The target is a HEAT repeat domain-containing protein from an unclassified Nitrospira.

Target sequence: MVLPLLAKLQDSKTDWIVLTEVAWALGKIPDKRSIQPLYDLDKKLQAIRDPDSAMLKRLKEAVFWAIKQCDTWDQFR

Starting binder sequence: SREAAARAIKAMIAGMSPRALRSFAIDFRIFSKYSPNFPSKEDFTEIEDDEELRAALQRVVDEADEDSLDNIDMAARMDIEEDANQ

Folding the sequences together gives this model.
């Protein structure tokens, strides 16, 4: 169900490993309601300047992929 | 540097299969709606010729600022990897 995943995504206490898993899950069950929360997270991640963090890189990739899935599905459903 | 980053991305674009190239064009359509990091005044998915598309994408990379190039680089790498896994 998308809504519990979105609640986890938007919770400021959720760590990056869990956020990565949530983002992947949201991309696998694409829903237009996920698009704006994923973009909001992407904006926060873009503000973080840590070029050597593999964890940040993986999270950015998961969010990017999830946005792409949700946006693509919404246009072709 | 911006120029070195742009050169690396253009090399990736040059090596993209047609499928990866189309996926990369779609990235610009999707993310340009919401992010200044994917600058585009045109819909690259409308370009039917693969070599024309490749050239157009390389031009936008030449014009992009350094912050945009970091995100464009990530997108290109992911499209290439996804294509290789198909």
């Amino acid at each position: 169900m998308v809504l519990p995943l979105l609640a986890k995504l938007q919770d400021s206490k959720t760590d990056w490993i869990v956020l990565t898993e949530v983002a992947w899950a949201l991309g696998k069950i694409p829903d237009k309601r996920s698009i704006q929360p994923l973009y909001d997270l992407d904006k926060k991640l873009q503000a973080i300047r840590d070029p050597d963090s593999a964890m940040l890189k993986r999270l950015k990739e998961a969010v990017f992929w999830a946005i792409k899935q949700c946006d693509t599905w919404d246009q072709f459903r | 540097s911006r120029e070195a980053a742009a050169r690396a991305i253009k090399a990736m674009i040059a090596g993209m299969s047609p499928r990866a190239l189309r996926s990369f064009a779609i990235d610009f359509r999707i993310f340009s709606k919401y992010s200044p990091n994917f600058p585009s005044k045109e819909d690259f998915t409308e370009i039917e010729d693969d070599e024309e598309l490749r050239a157009a994408l390389q031009r936008v990379v030449d014009e992009a600022d350094e912050d945009s190039l970091d995100n464009i680089d990530m997108a290109a790498r992911m499209d290439i990897e996804e294509d290789a896994n198909q």

All structures and binding outcomes described here are computed predictions, not measurements.

## Step 1: D79S and E82F

Changing the binder with D79S and E82F is expected to reduce affinity sharply. In the starting design, both helix 4 carboxylates form salt bridges with the target's Lys68, and Glu82 also hydrogen bonds to target Trp65. The variant cannot be placed reliably, plausibly because neither serine nor phenylalanine balances the lysine's charge. The starting design remains the parent sequence.

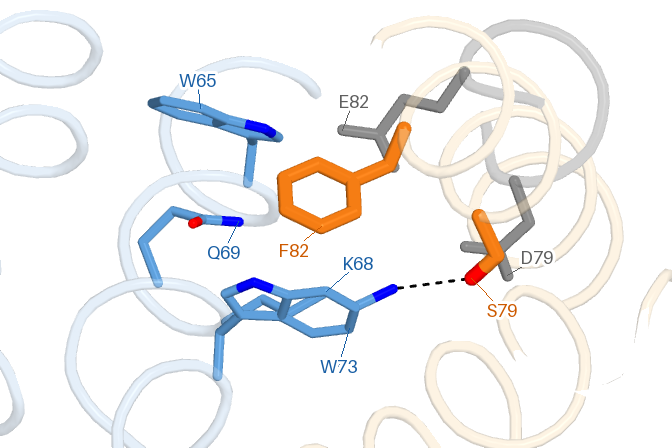
D79S and E82F near target Trp65 and Lys68, with old side chains in gray, new ones in orange and target residues in blue. The close-ups each come from a single predicted structure, whose polar contacts are dashed; some don't hold up in repeat predictions, and the text doesn't count them.

## Step 2: I30Y and F31M

With I30Y and F31M in helix 2, the binder ranks far lower, and both changes are dropped. In the parent sequence, Ile30 lies against target Lys68 and Asp71, while Phe31 meets target Tyr39, Phe64 and Ile67. No dependable bound structure emerges. A bulky tyrosine may crowd this spot, but the step cannot separate the two changes.

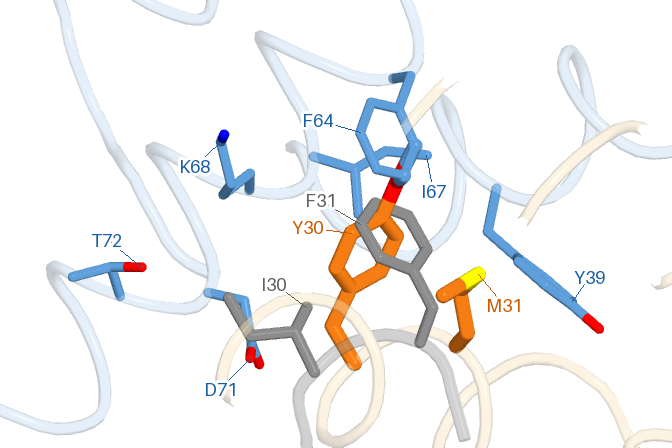
I30Y and F31M beside target Tyr39, Phe64, Ile67, Lys68 and Asp71.

## Step 3: D27A and Y34F

D27A and Y34F together rank far below the parent sequence and are discarded. On helix 2, Asp27 rests against target Phe64 and pairs with target Lys68, and Tyr34 touches target Tyr39. The variant's placement is uncertain. The changes strip away a charge and a hydroxyl, and either loss could matter.

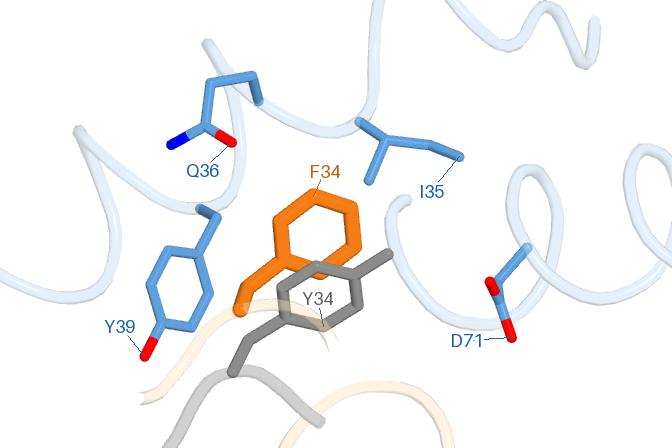
Y34F with target Ile35, Gln36, Tyr39 and Asp71.

## Step 4: K33I and N71S

The pair K33I and N71S leaves the ranking about level. Binder Lys33 gives up its salt bridge to target Asp71, and Ser71 only grazes target Gln46, to which binder Asn71 had hydrogen bonded. The binder's Arg29 takes over the bridge to Asp71, and its Ile26 and Ser23 backbone engage target Lys68. These gains may offset the losses, which include Glu82's bridge to that lysine. The parent sequence stands.

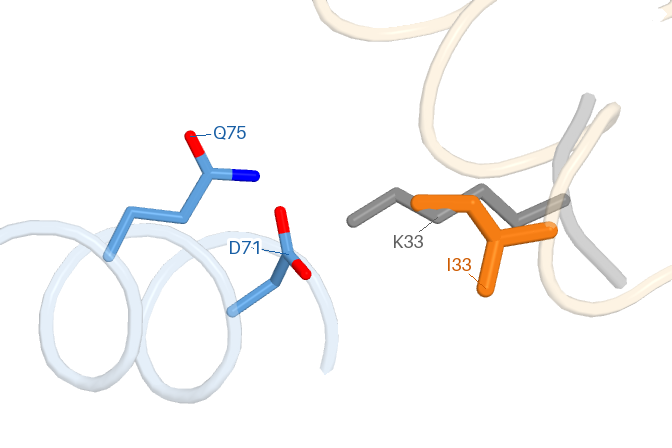
K33I near target Asp71 and Gln75.

## Step 5: S23A and D27T

A large drop in affinity is expected from S23A and D27T, which are not kept. Binder Ser23 only brushes target Lys68, whereas Asp27 forms a salt bridge with it. The variant has no convincing position on the target. Both replacements of Asp27 accompany a steep fall, suggesting that its negative charge matters, although neither is tested alone.

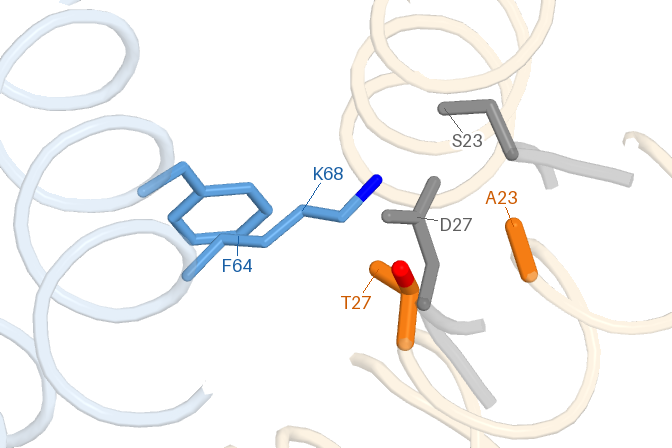
S23A and D27T beside target Phe64 and Lys68.

## Step 6: F38W and A75I

Introducing F38W and A75I makes the binder rank lower, so the parent sequence is retained. Phe38, in a binder loop, and Ala75, on helix 4, both touch target Phe64. The new complex is too uncertain to read contacts from. Both replacements are larger, and there may be little spare room around that ring.

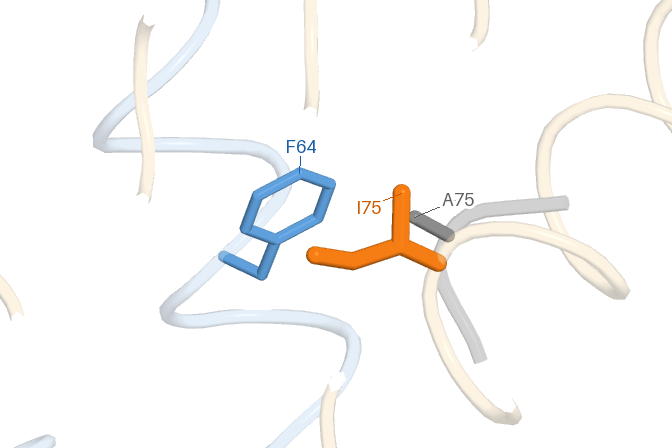
A75I next to target Phe64.

## Step 7: F24L and F31M

The binder carrying F24L and F31M ranks far higher and becomes the parent sequence. Position 24 has no lasting target contact before or after. Met31 keeps hold of target Phe64 but lets go of target Tyr39 and Ile67. Nearby, binder Ile26 now reaches target Lys68, Ile30 reaches Phe64, and Tyr34 reaches target Ile35. Binder Phe38 and Met78 leave Phe64, and Glu82 loses its salt bridge.

Trading rigid rings for more flexible side chains may let helix 2 settle more snugly, though the credit cannot be divided. Since F31M also appears in step 2, that fall probably reflects I30Y or the absence of Leu24.

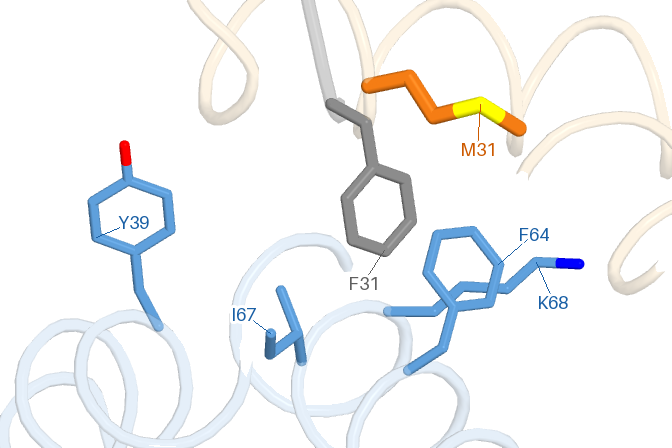
F31M among target Tyr39, Phe64, Ile67 and Lys68.

## Step 8: S23D and M78L

S23D with M78L is expected to reduce affinity, and neither is carried forward. Binder Ser23 hydrogen bonds to target Lys68 in the current parent sequence, but Asp23 hardly reaches it despite the complementary charge. Leu78 lies against target Glu61 as Met78 does, and binder Glu82 gains a hydrogen bond to target Trp65. The lost serine bond is one possible cause.

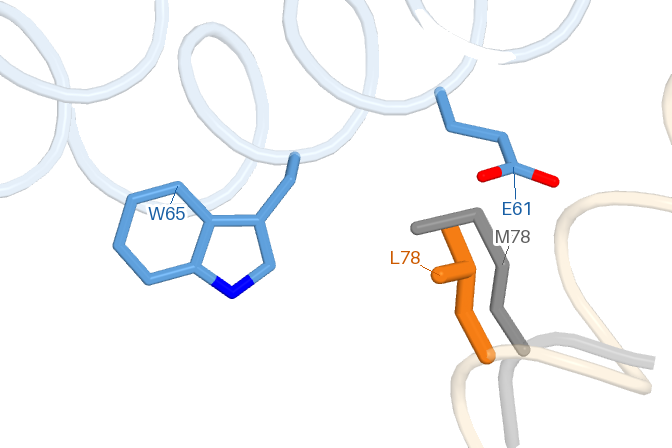
M78L near target Glu61 and Trp65.

## Step 9: I26V and S35R

Next come I26V and S35R, which rank higher and are adopted into the parent sequence. Val26 preserves the isoleucine's contact with target Lys68, and binder Asp27 now nestles against that lysine too. In the loop after helix 2, Ser35 makes no persistent target contact, whereas the long, positive Arg35 forms a salt bridge with target Asp42. This new pairing is the likeliest source of the gain, although the valine may contribute.

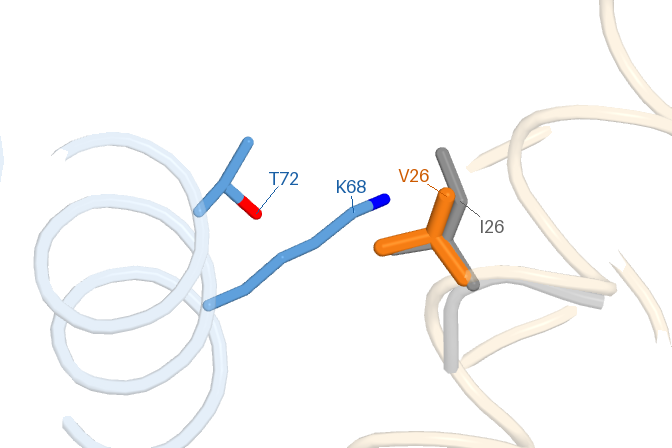
I26V beside target Lys68 and Thr72.

## Step 10: K33R and R35L

Combining K33R and R35L sends the binder far lower in the ranking, and the pair is rejected. Arg33 keeps the salt bridge to target Asp71 and adds a hydrogen bond to target Tyr39. Leu35 leans on target Gln46 but cannot pair with Asp42. Binder Tyr34 shifts from target Ile35 and Ile67 toward Asp42 and Phe64, and binder Ile30 leaves Asp71. The new contacts apparently do not repay these losses.

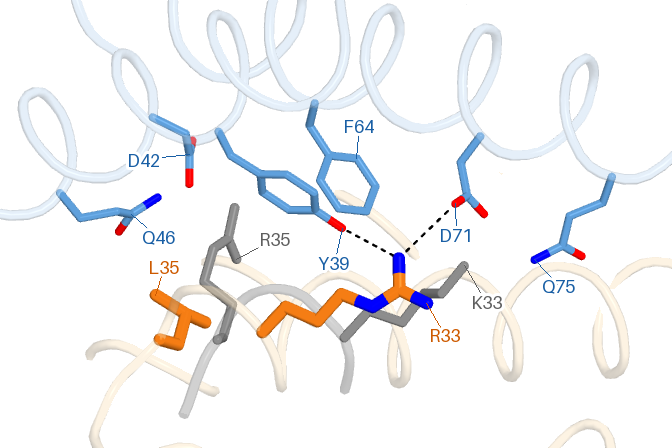
K33R and R35L with target Tyr39, Asp42, Gln46 and Asp71.

## Step 11: E63A and N71D

Expected affinity is essentially unchanged by E63A and N71D, so the parent sequence stays. Binder position 63, on helix 3, has no regular target contact with either side chain. At binder position 71, aspartate retains only a faint touch on target Gln46 in place of the asparagine's hydrogen bond. As in step 4, that bond looks dispensable.

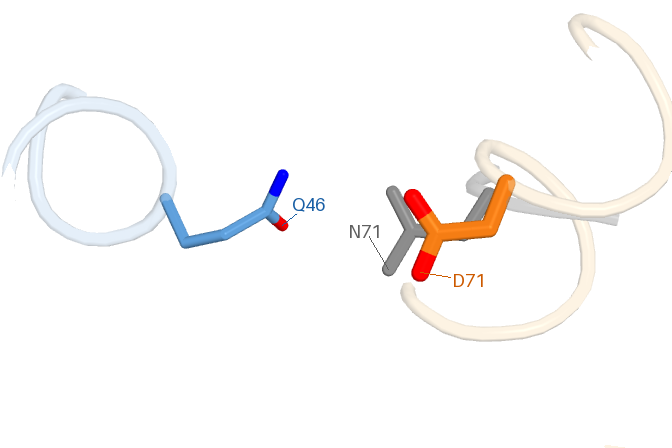
N71D near target Gln46.

## Step 12: I30Y and R35K

The I30Y and R35K variant ranks far lower and is set aside. Binder Ile30 fits against target Phe64, Lys68 and Asp71, and Arg35 bridges to target Asp42. As in step 2, a design with Tyr30 yields no trustworthy complex, which suggests the ring is too large here. Lysine conserves the charge at position 35, but whether it can stand in for arginine remains unresolved.

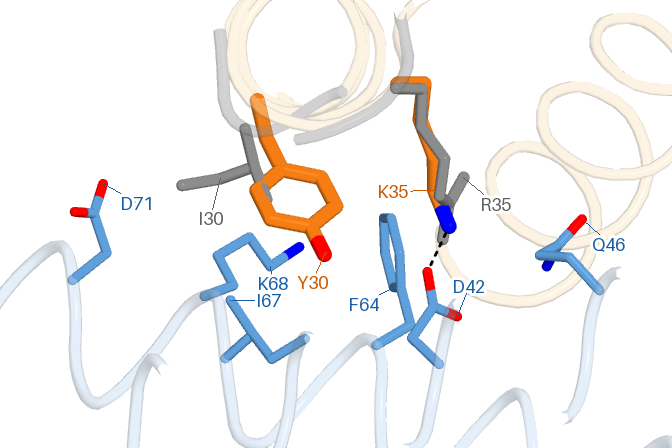
I30Y and R35K with target Asp42, Phe64, Lys68 and Asp71.

## Step 13: Y34F and R35L

Affinity is expected to fall steeply with Y34F and R35L, and both are dropped. Binder Tyr34 sits against target Ile35, Tyr39 and Ile67 and hydrogen bonds to target Asp71. Lacking the hydroxyl, Phe34 stays by Tyr39 but moves toward target Asp42, Gln46 and Phe64. Leu35 forfeits the salt bridge, and binder Ile30 loses Asp71. A similar shift occurs with Leu35 in step 10, so the missing hydroxyl need not be the cause.

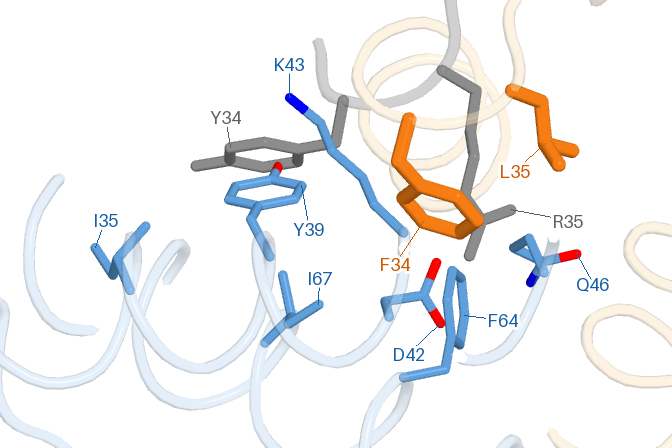
Y34F and R35L among target Ile35, Tyr39, Asp42, Gln46, Phe64 and Ile67.

## Step 14: R35E and E82Q

With R35E and E82Q, the design ranks well below the parent sequence, a large drop, and is not kept. Glu35 merely skims target Tyr39, and its negative charge would be expected to repel target Asp42, the arginine's partner. Gln82 does not maintain the glutamate's hydrogen bond to target Trp65. A new bond from the binder's Ser23 backbone to target Lys68 seems insufficient compensation.

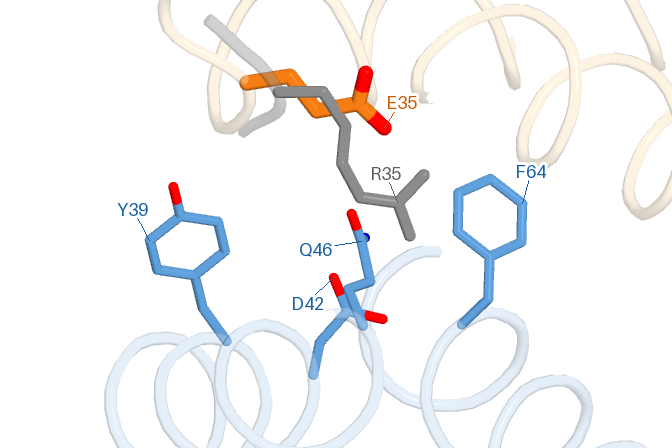
R35E near target Tyr39, Asp42 and Gln46.

## Step 15: K33L and Y34Q

K33L and Y34Q are expected to reduce affinity greatly and are discarded. Leu33 loses the salt bridge to target Asp71, and Gln34 retains only target Tyr39 among the tyrosine's partners. Binder Ile30 also parts from Asp71. Because removing Lys33 is tolerated in step 4, albeit in an earlier parent sequence, suspicion falls more on the loss of the tyrosine.

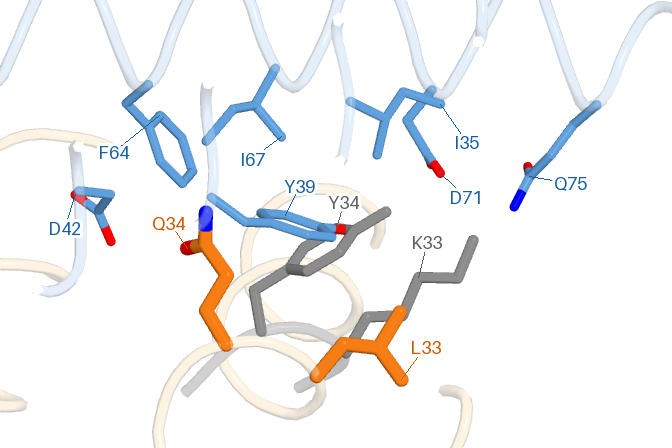
K33L and Y34Q with target Ile35, Tyr39, Ile67 and Asp71.

## Step 16: R29H and E82R

After R29H and E82R, the binder ranks far lower, leaving the parent sequence in place. The shorter His29 does not reproduce Arg29's hydrogen bond to target Gln75. Arg82 scarcely meets target Trp65 and, unlike glutamate, cannot accept a hydrogen bond from its ring. The binder's Ser23 backbone gains a bond to target Lys68, while Tyr34 slips off target Ile35. Losing polar anchors on both helices may explain the fall.

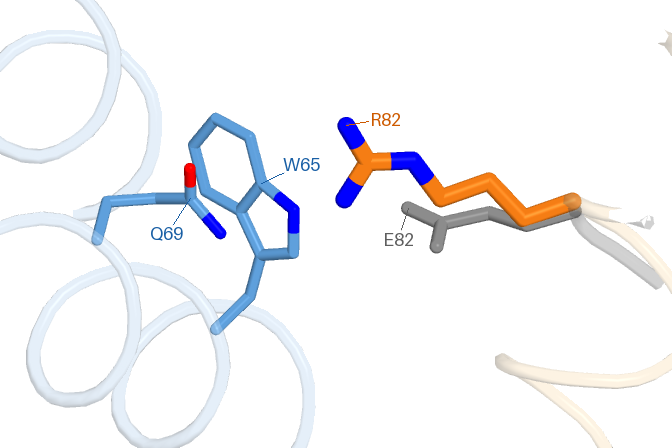
E82R near target Trp65 and Gln69.

## Step 17: R35V and M78F

R35V plus M78F brings a large expected reduction in affinity, and neither change is retained. Binder Arg35 pairs with target Asp42, and Met78 lies along target Glu61 and Trp65. The variant cannot be positioned with confidence. Valine offers no charge, and a rigid phenylalanine may fit poorly where methionine can bend.

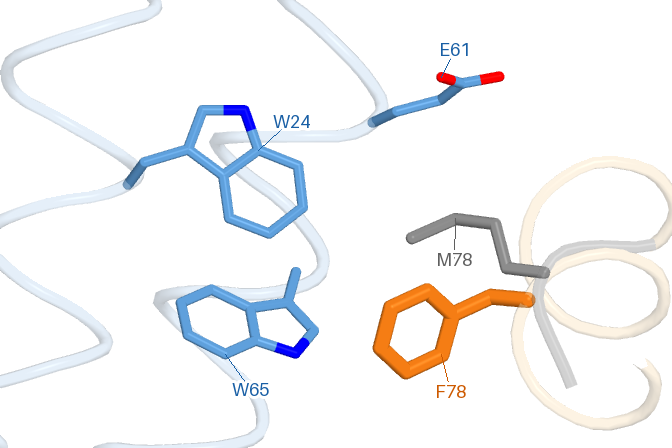
M78F among target Trp24, Glu61 and Trp65.

## Step 18: R29Y and Y34I

The design with R29Y and Y34I ranks lower and is not adopted. Tyr29 makes only glancing contact with target Gln75, in place of the arginine's hydrogen bond. Ile34 touches target Tyr39 and Phe64 but gives up target Ile35, Ile67 and the bond to Asp71. Hydrophobic contact seems only a partial substitute for these polar links.

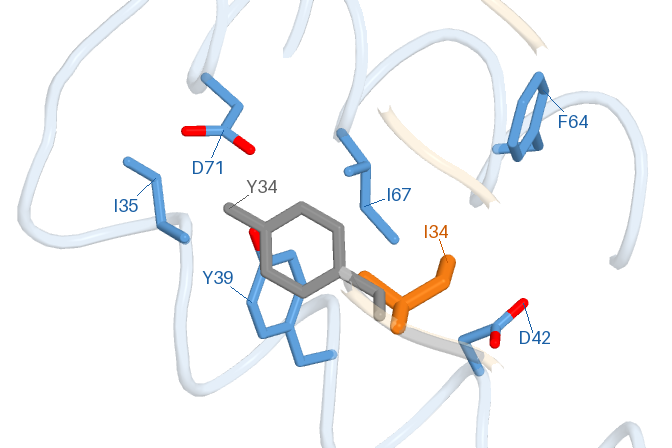
Y34I with target Ile35, Tyr39, Phe64, Ile67 and Asp71.

## What the predictions favor

The best design is the parent sequence from step 9. It carries F24L, I26V, F31M and S35R and ranks far higher than the start, with a confidently predicted interface.

Final binder sequence: SREAAARAIKAMIAGMSPRALRSLAVDFRIMSKYRPNFPSKEDFTEIEDDEELRAALQRVVDEADEDSLDNIDMAARMDIEEDANQ

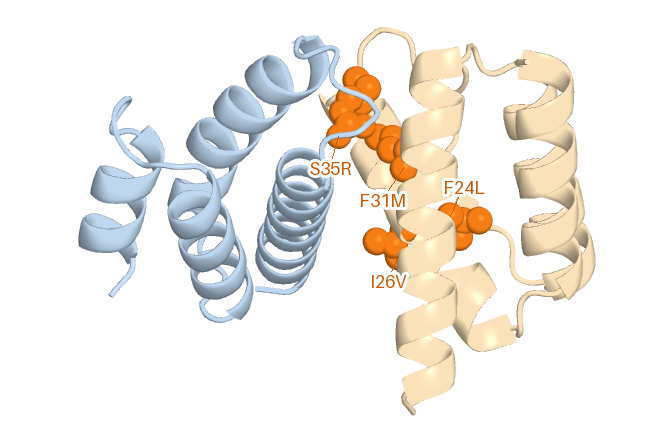
The final complex, with the target in pale blue, the binder in pale orange and side chains that differ from the start as orange spheres.

The predictions favor a close hydrophobic fit around target Phe64, supplied by binder Ile30, Met31, Met74 and Ala75, with Met78 beside target Trp65. Smaller side chains are favored at binder positions 24 and 31 when introduced together.

Around this patch, they favor complementary charges: binder Asp27 and Asp79 for target Lys68, and Arg35 for target Asp42. Binder Lys33 pairs with target Asp71 and binder Asp67 with target Arg49, though the former may be replaceable and the latter is untested. Tyrosine suits binder position 34, offering a ring to target Ile35, Tyr39 and Ile67 and a hydroxyl to Asp71. Binder Ser23, Arg29 and Glu82 add hydrogen bonds to target Lys68, Gln75 and Trp65, respectively, while binder positions 63 and 71 appear tolerant.

Since every change is tested in a pair, individual preferences are inferences. The predictions weigh against extra bulk at binder positions 30, 38, 75 and 78, removing the acids at 27, 79 and 82, and replacing Tyr34 or Arg35.